The target was gliding motility lipoprotein GldH from a Flavobacteriales bacterium.

Target sequence: MRPLIPFLAWALLLLTGCSEPPVFQADVPMAAEAWNRANKPQFNFTIDDTLNKYDIFVDLRHNGDYPFSSLYLFVDLEGPGDRMARDTVECLLADPTGKWYGKGQGFIFADRYQAHVLYKLGDRFPAKGAYRITLEQAMRTEDLTGVLDVGISVMRSRP

Starting minibinder sequence: MKFGKNKKVSEEDKKKVEKVAKKYGLELEDVEVSFGDENASMVIEHKDAMLAIIKDKKGNIRALPEEEVKDVKDKVKKDFEEIFLKYL

Folding the sequences together gives this model.
Amino acid sequence: MRPLIPFLAWALLLLTGCSEPPVFQADVPMAAEAWNRANKPQFNFTIDDTLNKYDIFVDLRHNGDYPFSSLYLFVDLEGPGDRMARDTVECLLADPTGKWYGKGQGFIFADRYQAHVLYKLGDRFPAKGAYRITLEQAMRTEDLTGVLDVGISVMRSRP
Amino acid sequence: MKFGKNKKVSEEDKKKVEKVAKKYGLELEDVEVSFGDENASMVIEHKDAMLAIIKDKKGNIRALPEEEVKDVKDKVKKDFEEIFLKYL
């Protein structure tokens, strides 16, 4: 009886590797590879339940010309019923030696790094309806050089 | 997420923030107070420096970037923390 067990185990591993697509994901490119303080990308999405848990990430792409180890930003969250909140987020982009934490984009896209910065983990929305996230860079520079794309990901949490 | 309606700084409290800011050579326009779902923050921008004072959900207060806090006297930090606690 050659081995339905090894084949079945291998097939089960393949099935457990599936993940749900994001509820919402979008990026905005930064003109001239710089995030100007007046540029405040907005992301509109809809939530249709209050029972599931969600994860929210700030997605950043930057190059090696980014001049700091961190990026401070404001996350403005607006929701139904005049709900609003403004959080300050520190995005750690490099370790103390200056090595980027973000993953490189392979040899074709050398000097480009992707960061997925956790904002919320396993949290429920308080109401169904329309939500908006606005991102605002909070660095002291007027034009924050080396920022390529800014975005968010809203994902359903796994149990 | 348990964020509610926007928590606004009263005009009386704005004057307190302004008074503390002027005591240390800052203008009120250089200070932003924010109320979030994950934290509350006060962001101070003065000359070439930025200082964020952040209170998390557990009530822990820290200042960022930490190296630049060396140039801020403990009393300045405590005066702003006192105002900041009132908004939370």
């Amino acid at each position: 009886m050659r081995p339905l067990i090894p084949f079945l185990a291998w097939a089960l591993l393949l099935l457990t590797g599936c993940s749900e697509p994001p509820v919402f994901q979008a990026d905005v490119p930064m003109a001239a590879e710089a995030w100007n303080r007046a540029n405040k990308p907005q992301f509109n999405f809809t939530i249709d339940d209050t029972l599931n848990k969600y994860d929210i990430f700030v997605d950043l792409r930057h190059n090696g010309d980014y001049p700091f180890s961190s990026l401070y930003l404001f996350v403005d969250l607006e929701g139904p019923g005049d709900r609003m909140a403004r959080d300050t987020v520190e995005c750690l982009l490099a370790d103390p030696t200056g090595k980027w934490y973000g993953k490189g984009q392979g040899f074709i896209f050398a000097d480009r790094y992707q960061a997925h910065v956790l904002y919320k983990l396993g949290d429920r929305f308080p109401a169904k309806g329309a939500y908006r996230i606005t991102l605002e860079q909070a660095m002291r520079t007027e034009d924050l050089t080396g920022v390529l794309d800014v975005g968010i990901s809203v994902m359903r949490s796994r149990p | 997420m348990k964020f509610g309606k926007n928590k606004k700084v009263s005009e009386e409290d704005k004057k307190k923030v302004e008074k503390v800011a002027k005591k240390y050579g800052l203008e009120l326009e250089d200070v932003e107070v924010s109320f979030g779902d994950e934290n509350a923050s006060m962001v101070i921008e003065h000359k070439d420096a930025m200082l964020a004072i952040i209170k998390d959900k557990k009530g822990n207060i820290r200042a960022l970037p930490e190296e630049e806090v060396k140039d801020v006297k403990d009393k300045v930090k405590k005066d702003f923390e006192e105002i900041f606690l009132k908004y939370l």

The structures and binding outcomes described here are all predictions, with no experimental measurements behind them.

## Variant 1: M50E

M50E, when placed in the starting design, shifted predicted binding sharply for the worse. M50, in the binder's third strand, had rested against the ring of target Y72, whereas the glutamate variant could not be placed on the target with confidence. A likely reason was the cost of putting a charged group, which favors water, where a nonpolar side chain had met an aromatic surface. Methionine was retained.

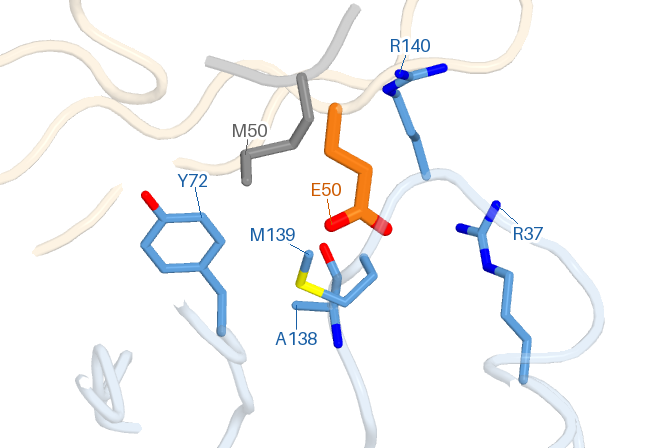
M50E laid onto the earlier design's pose near target R37, Y72, A138, M139 and R140, with the old side chain in gray, the new one in orange and target residues in blue. Here and below, any dashes link polar atoms that lie close in one sampled model; the description keeps to bonds found in a majority of the models.

## Variant 2: A52F

Predicted binding to the target under A52F was improved. A52, also in the binder's third strand, had made no steady contact, but phenylalanine reached target Y72, F74, T88 and A138. Its ring probably covered a largely nonpolar patch that a methyl group was too short to reach. The gain came despite the loss of a salt bridge between binder E32 and target R86, and the variant became the best design so far.

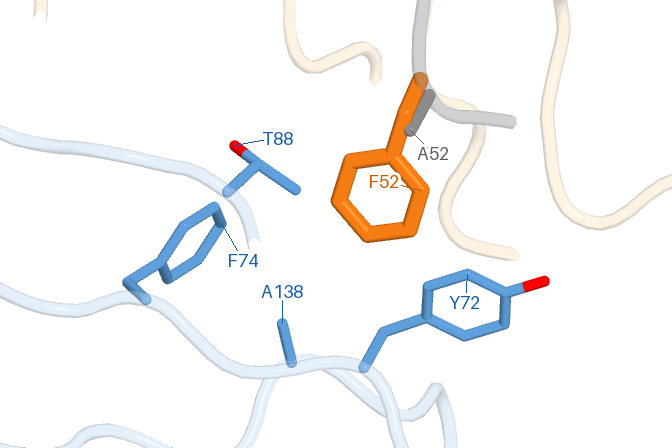
A52F beside target Y72, F74, T88 and A138.

## Variant 3: S34H

Modelled binding by the S34H variant fell far behind that of the best design so far. S34, in the binder's first strand, had lain against target R86. With histidine there, no reliable arrangement of the complex emerged, so there were no new contacts to explain the decline. The larger side chain may have been hard to accommodate in this particular sequence, and the swap was set aside.

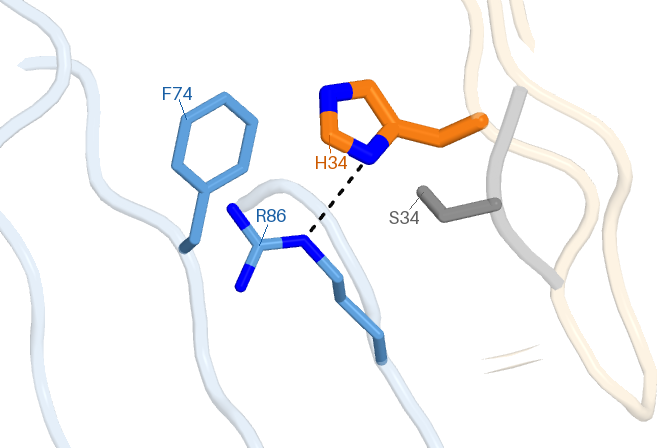
S34H with target F74 and R86.

## Variant 4: R62K

The computed verdict on R62K was greatly reduced binding. R62, in the binder's fourth strand, had formed a salt bridge with target E90, and the lysine variant had no dependable binding geometry. Both side chains are positive, so charge alone did not account for the difference. Arginine's longer reach and broader array of hydrogen-bond donors may have mattered, and it stayed in the design.

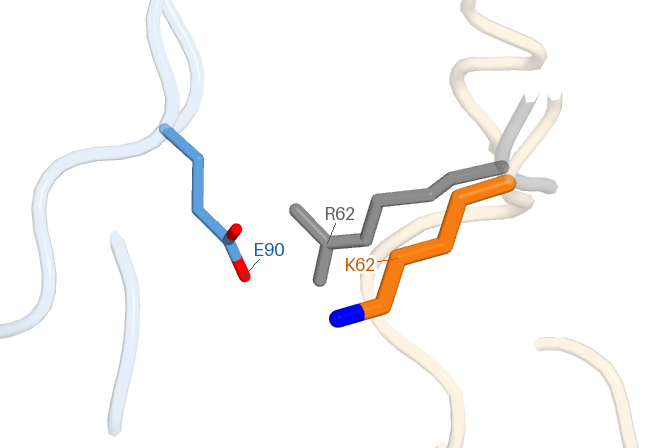
R62K laid onto the earlier design's pose, with target E90.

## Variant 5: S34H/H46L

S34H/H46L, when introduced into the best design so far, shifted predicted binding favorably. Where binder S34 had only leaned on target R86, H34 lay against both F74 and R86 and formed a hydrogen bond to the arginine. In the binder's second strand, H46 had lacked a lasting contact, while L46 bonded through its backbone to target R140. Elsewhere, binder M1 lost its backbone hydrogen bond to target D123, and binder M50 lost a contact with target F74.

Since S34H alone had fared poorly in the same background, H46L evidently made the histidine acceptable, perhaps by settling the second strand into a better position. Leucine was not tested alone, so the gain could not be divided between the swaps. Both were carried forward.

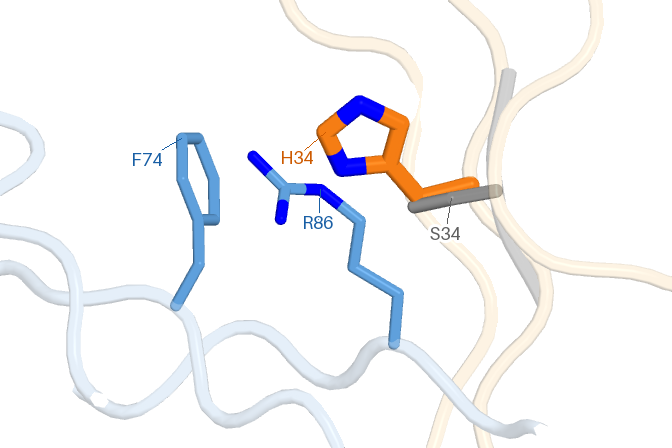
The S34H swap of this pair, with target F74 and R86.

## Variant 6: K47I

Binding under K47I was predicted to be severely impaired. K47, in the loop after the binder's second strand, had only grazed target R140, yet the isoleucine variant yielded no convincing complex. So faint a contact did not explain the result. The loop may have needed a flexible, positively charged residue for its own shape or solvation. Lysine was kept.

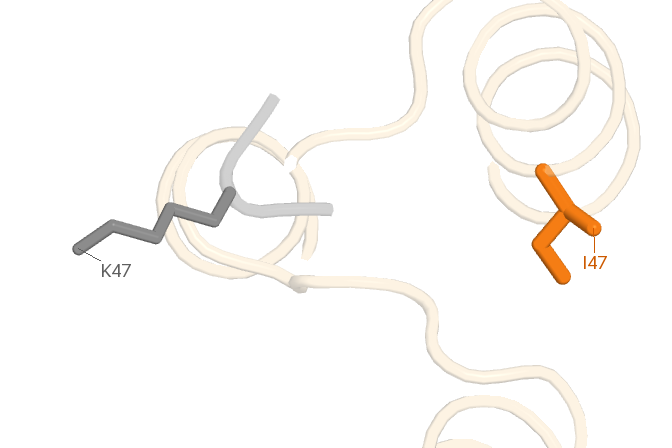
K47I laid onto the earlier design's pose, with no target residue near enough to be drawn.

## Variant 7: P65M

Predicted binding by the P65M variant surpassed that of the best design so far. P65, in the binder's fourth strand, had sat against target Y72, and M65 instead made a backbone hydrogen bond to that residue. Binder M50 gained contact with target M139, and binder E66 with target Y72 and M139. Proline restricts the backbone and lacks an amide hydrogen, so its removal plausibly freed this segment to bond and fit more closely. The swap was adopted.

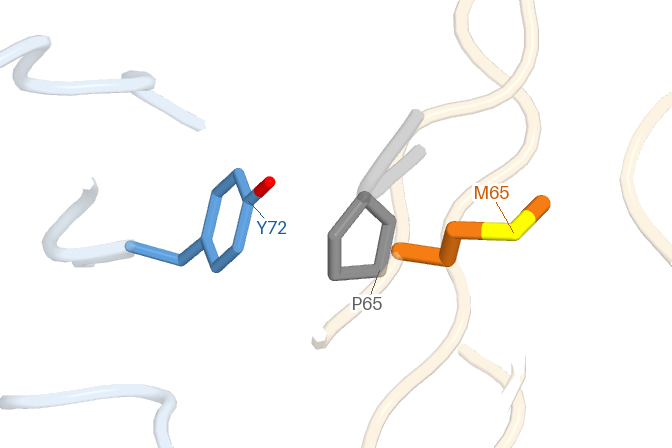
P65M next to target Y72.

## Variant 8: K47L/D48A

The verdict on K47L/D48A was a large reduction in predicted binding. In the best design so far, the backbone of binder K47 formed a hydrogen bond to target R140, which the neighboring binder loop residue D48 only brushed. After the swaps, the binder's placement became uncertain. Replacing both charged residues with nonpolar ones may have disturbed the loop, although neither swap could be singled out. The pair was dropped.

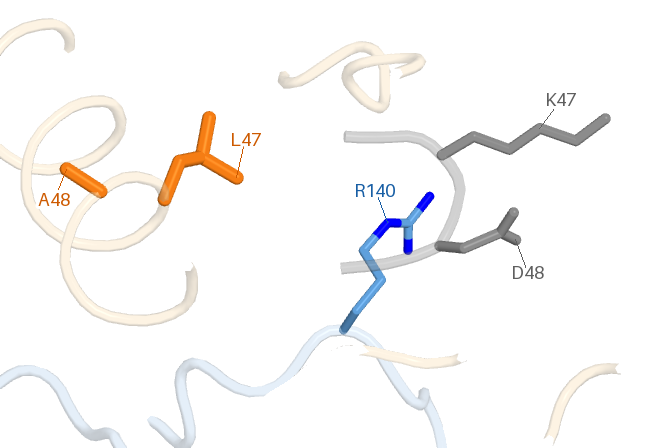
K47L/D48A laid onto the earlier design's pose, with target R140.

## Variant 9: L64K

L64K, when placed in the best design so far, left predicted binding about where it was. L64, in the binder's fourth strand, had nestled against target Y72 and E90. Lysine kept those contacts, presumably through its hydrocarbon stem, and added a salt bridge to E90.

However, binder R62 lost its own bridge to target E90, and binder M65 lost its backbone bond to target Y72. A close approach of like charges between binder D37 and target D123 also disappeared. Gains and losses seemed to cancel, and leucine remained.

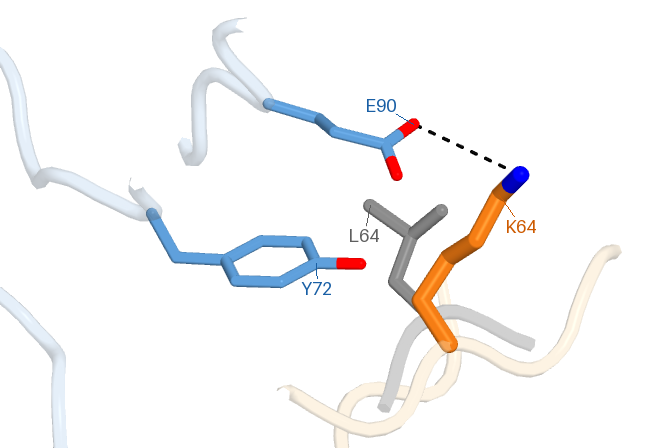
L64K with target Y72 and E90.

## Variant 10: E66Q

Modelled binding under E66Q was essentially preserved. Binder loop residue E66 had touched target Y72, M139 and R140 and formed a hydrogen bond to the R140 backbone. Glutamine kept all of this except the packing against R140. An amide can form hydrogen bonds with much the same reach as a carboxylate, which suggested that the negative charge was dispensable. With no clear advantage, the swap was not carried forward.

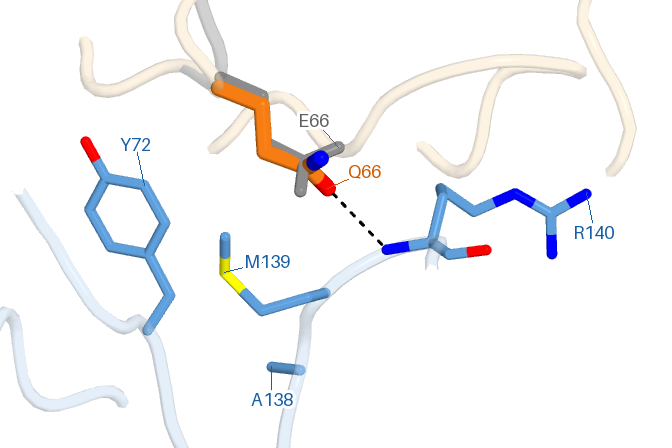
E66Q among target Y72, A138, M139 and R140.

## Variant 11: E38Q

Computed binding by the E38Q variant resembled that of the best design so far. E38, in the loop between the binder's first and second strands, had formed a salt bridge with target K120 while lying near the negative charge of target D123. Glutamine gave up the bridge but replaced the like-charge pairing with a hydrogen bond to D123.

The backbone bond to target D87 and the packing against target D87, Y119 and K120 persisted, although binder D37 no longer pressed against K120. Removing an attraction together with a repulsion was apparently an even trade, and E38 stayed.

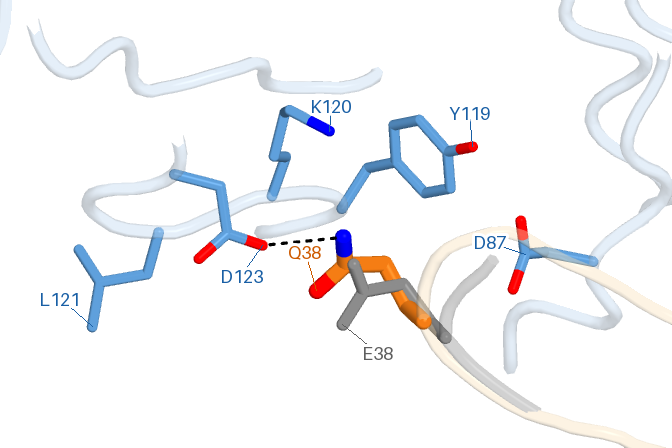
E38Q with target D87, Y119, K120, L121 and D123.

## Variant 12: E29D

The predicted verdict on E29D was practically unchanged binding. E29, in the binder's first strand, had formed a salt bridge with target R140, and aspartate did the same despite being a methylene group shorter. The long, flexible arginine could probably absorb the difference in reach. Glutamate was left in place.

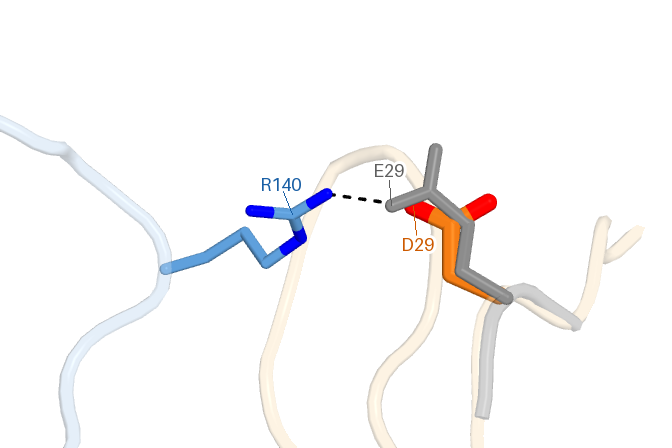
E29D beside target R140.

## Variant 13: F52S

F52S, when put into the best design so far, shifted predicted binding steeply downward. Binder F52 had covered target Y72, F74, T88 and A138, whereas serine scarcely reached T88. Binder E45 also lost its packing and salt bridge with target R140, and binder M50 parted from target M139. A new contact between binder F3 and target A85 did not compensate.

Like alanine before it, serine seemed too small for the aromatic patch, and its hydroxyl was a poor substitute for a nonpolar ring. Phenylalanine was retained.

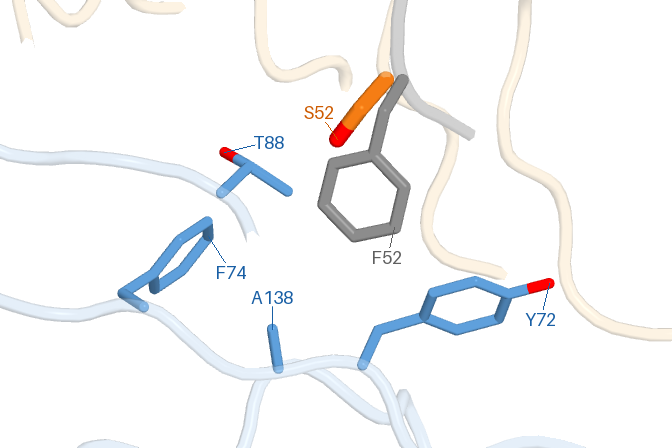
F52S with target Y72, F74, T88 and A138.

## Variant 14: K47E/E66F

Predicted binding under K47E/E66F was impaired. Binder K47 had made a backbone hydrogen bond to target R140, which E47 merely skimmed. In the other binder loop, F66 kept the packing against target Y72, M139 and R140 and added target F68, but lost the hydrogen bond to the R140 backbone. Binder M50 also lost contact with target M139, and binder M65 its backbone bond to target Y72.

The added aromatic contact apparently did not repay these losses, though the responsibility of each swap remained unresolved. Neither was kept.

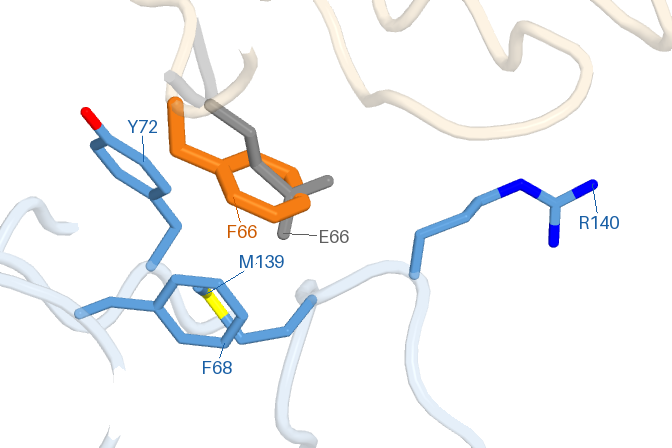
The E66F swap of this pair, with target F68, Y72, M139 and R140.

## Variant 15: M65G

Modelled binding by the M65G variant exceeded that of the best design so far. Binder G65 kept the backbone hydrogen bond to target Y72, while binder F52 lost contact with target A138, so the contacts did not explain the gain. Glycine's conformational freedom may have eased strain in the fourth strand. The result also suggested that P65M had helped by removing proline more than by supplying methionine. Glycine was adopted.

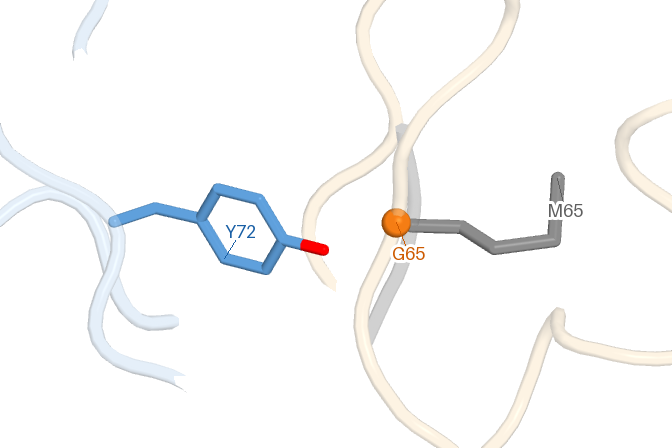
M65G next to target Y72.

## The resulting design

The M65G variant was the best design overall, with predicted binding far better than that of the start and a confidently modelled interface. It differed from the starting sequence by S34H/H46L/A52F/P65G.

Final sequence: MKFGKNKKVSEEDKKKVEKVAKKYGLELEDVEVHFGDENASMVIELKDAMLFIIKDKKGNIRALGEEEVKDVKDKVKKDFEEIFLKYL

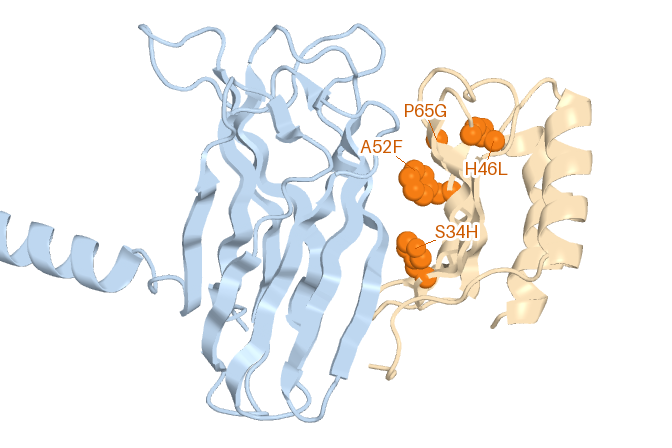
The whole final complex, with the target in pale blue, the binder in pale orange and the side chains that differ from the start as orange spheres.

## What GldH asked of a binder

The predictions favored nonpolar cover for the target surface around Y72, F74 and T88. Binder F52 was central to it, flanked by V43, I54 and L64, while binder M50 ended up against target M139 and R140. A large aromatic side chain suited position 52 better than alanine or serine, and methionine suited position 50 far better than glutamate.

Backbone hydrogen bonds carried much of the remaining modelled interface. Binder residues 35 to 39 ran along target R86 to T88, binder L46 and K47 bonded to target R140, and binder G65 to target Y72. At position 65, glycine was preferred to methionine, and methionine to proline. Binder H34, against target F74 and R86, was favored only in company with L46.

Among the binder's charged positions, the predictions accepted either acid at 29, glutamine at 38 or 66, and a new lysine at 64, all without clear gain. They favored keeping R62 over lysine, even though its salt bridge was absent from the final model. They also argued against disturbing the loop at K47, since every variant that replaced this lysine, alone or with another swap, was predicted to bind less well.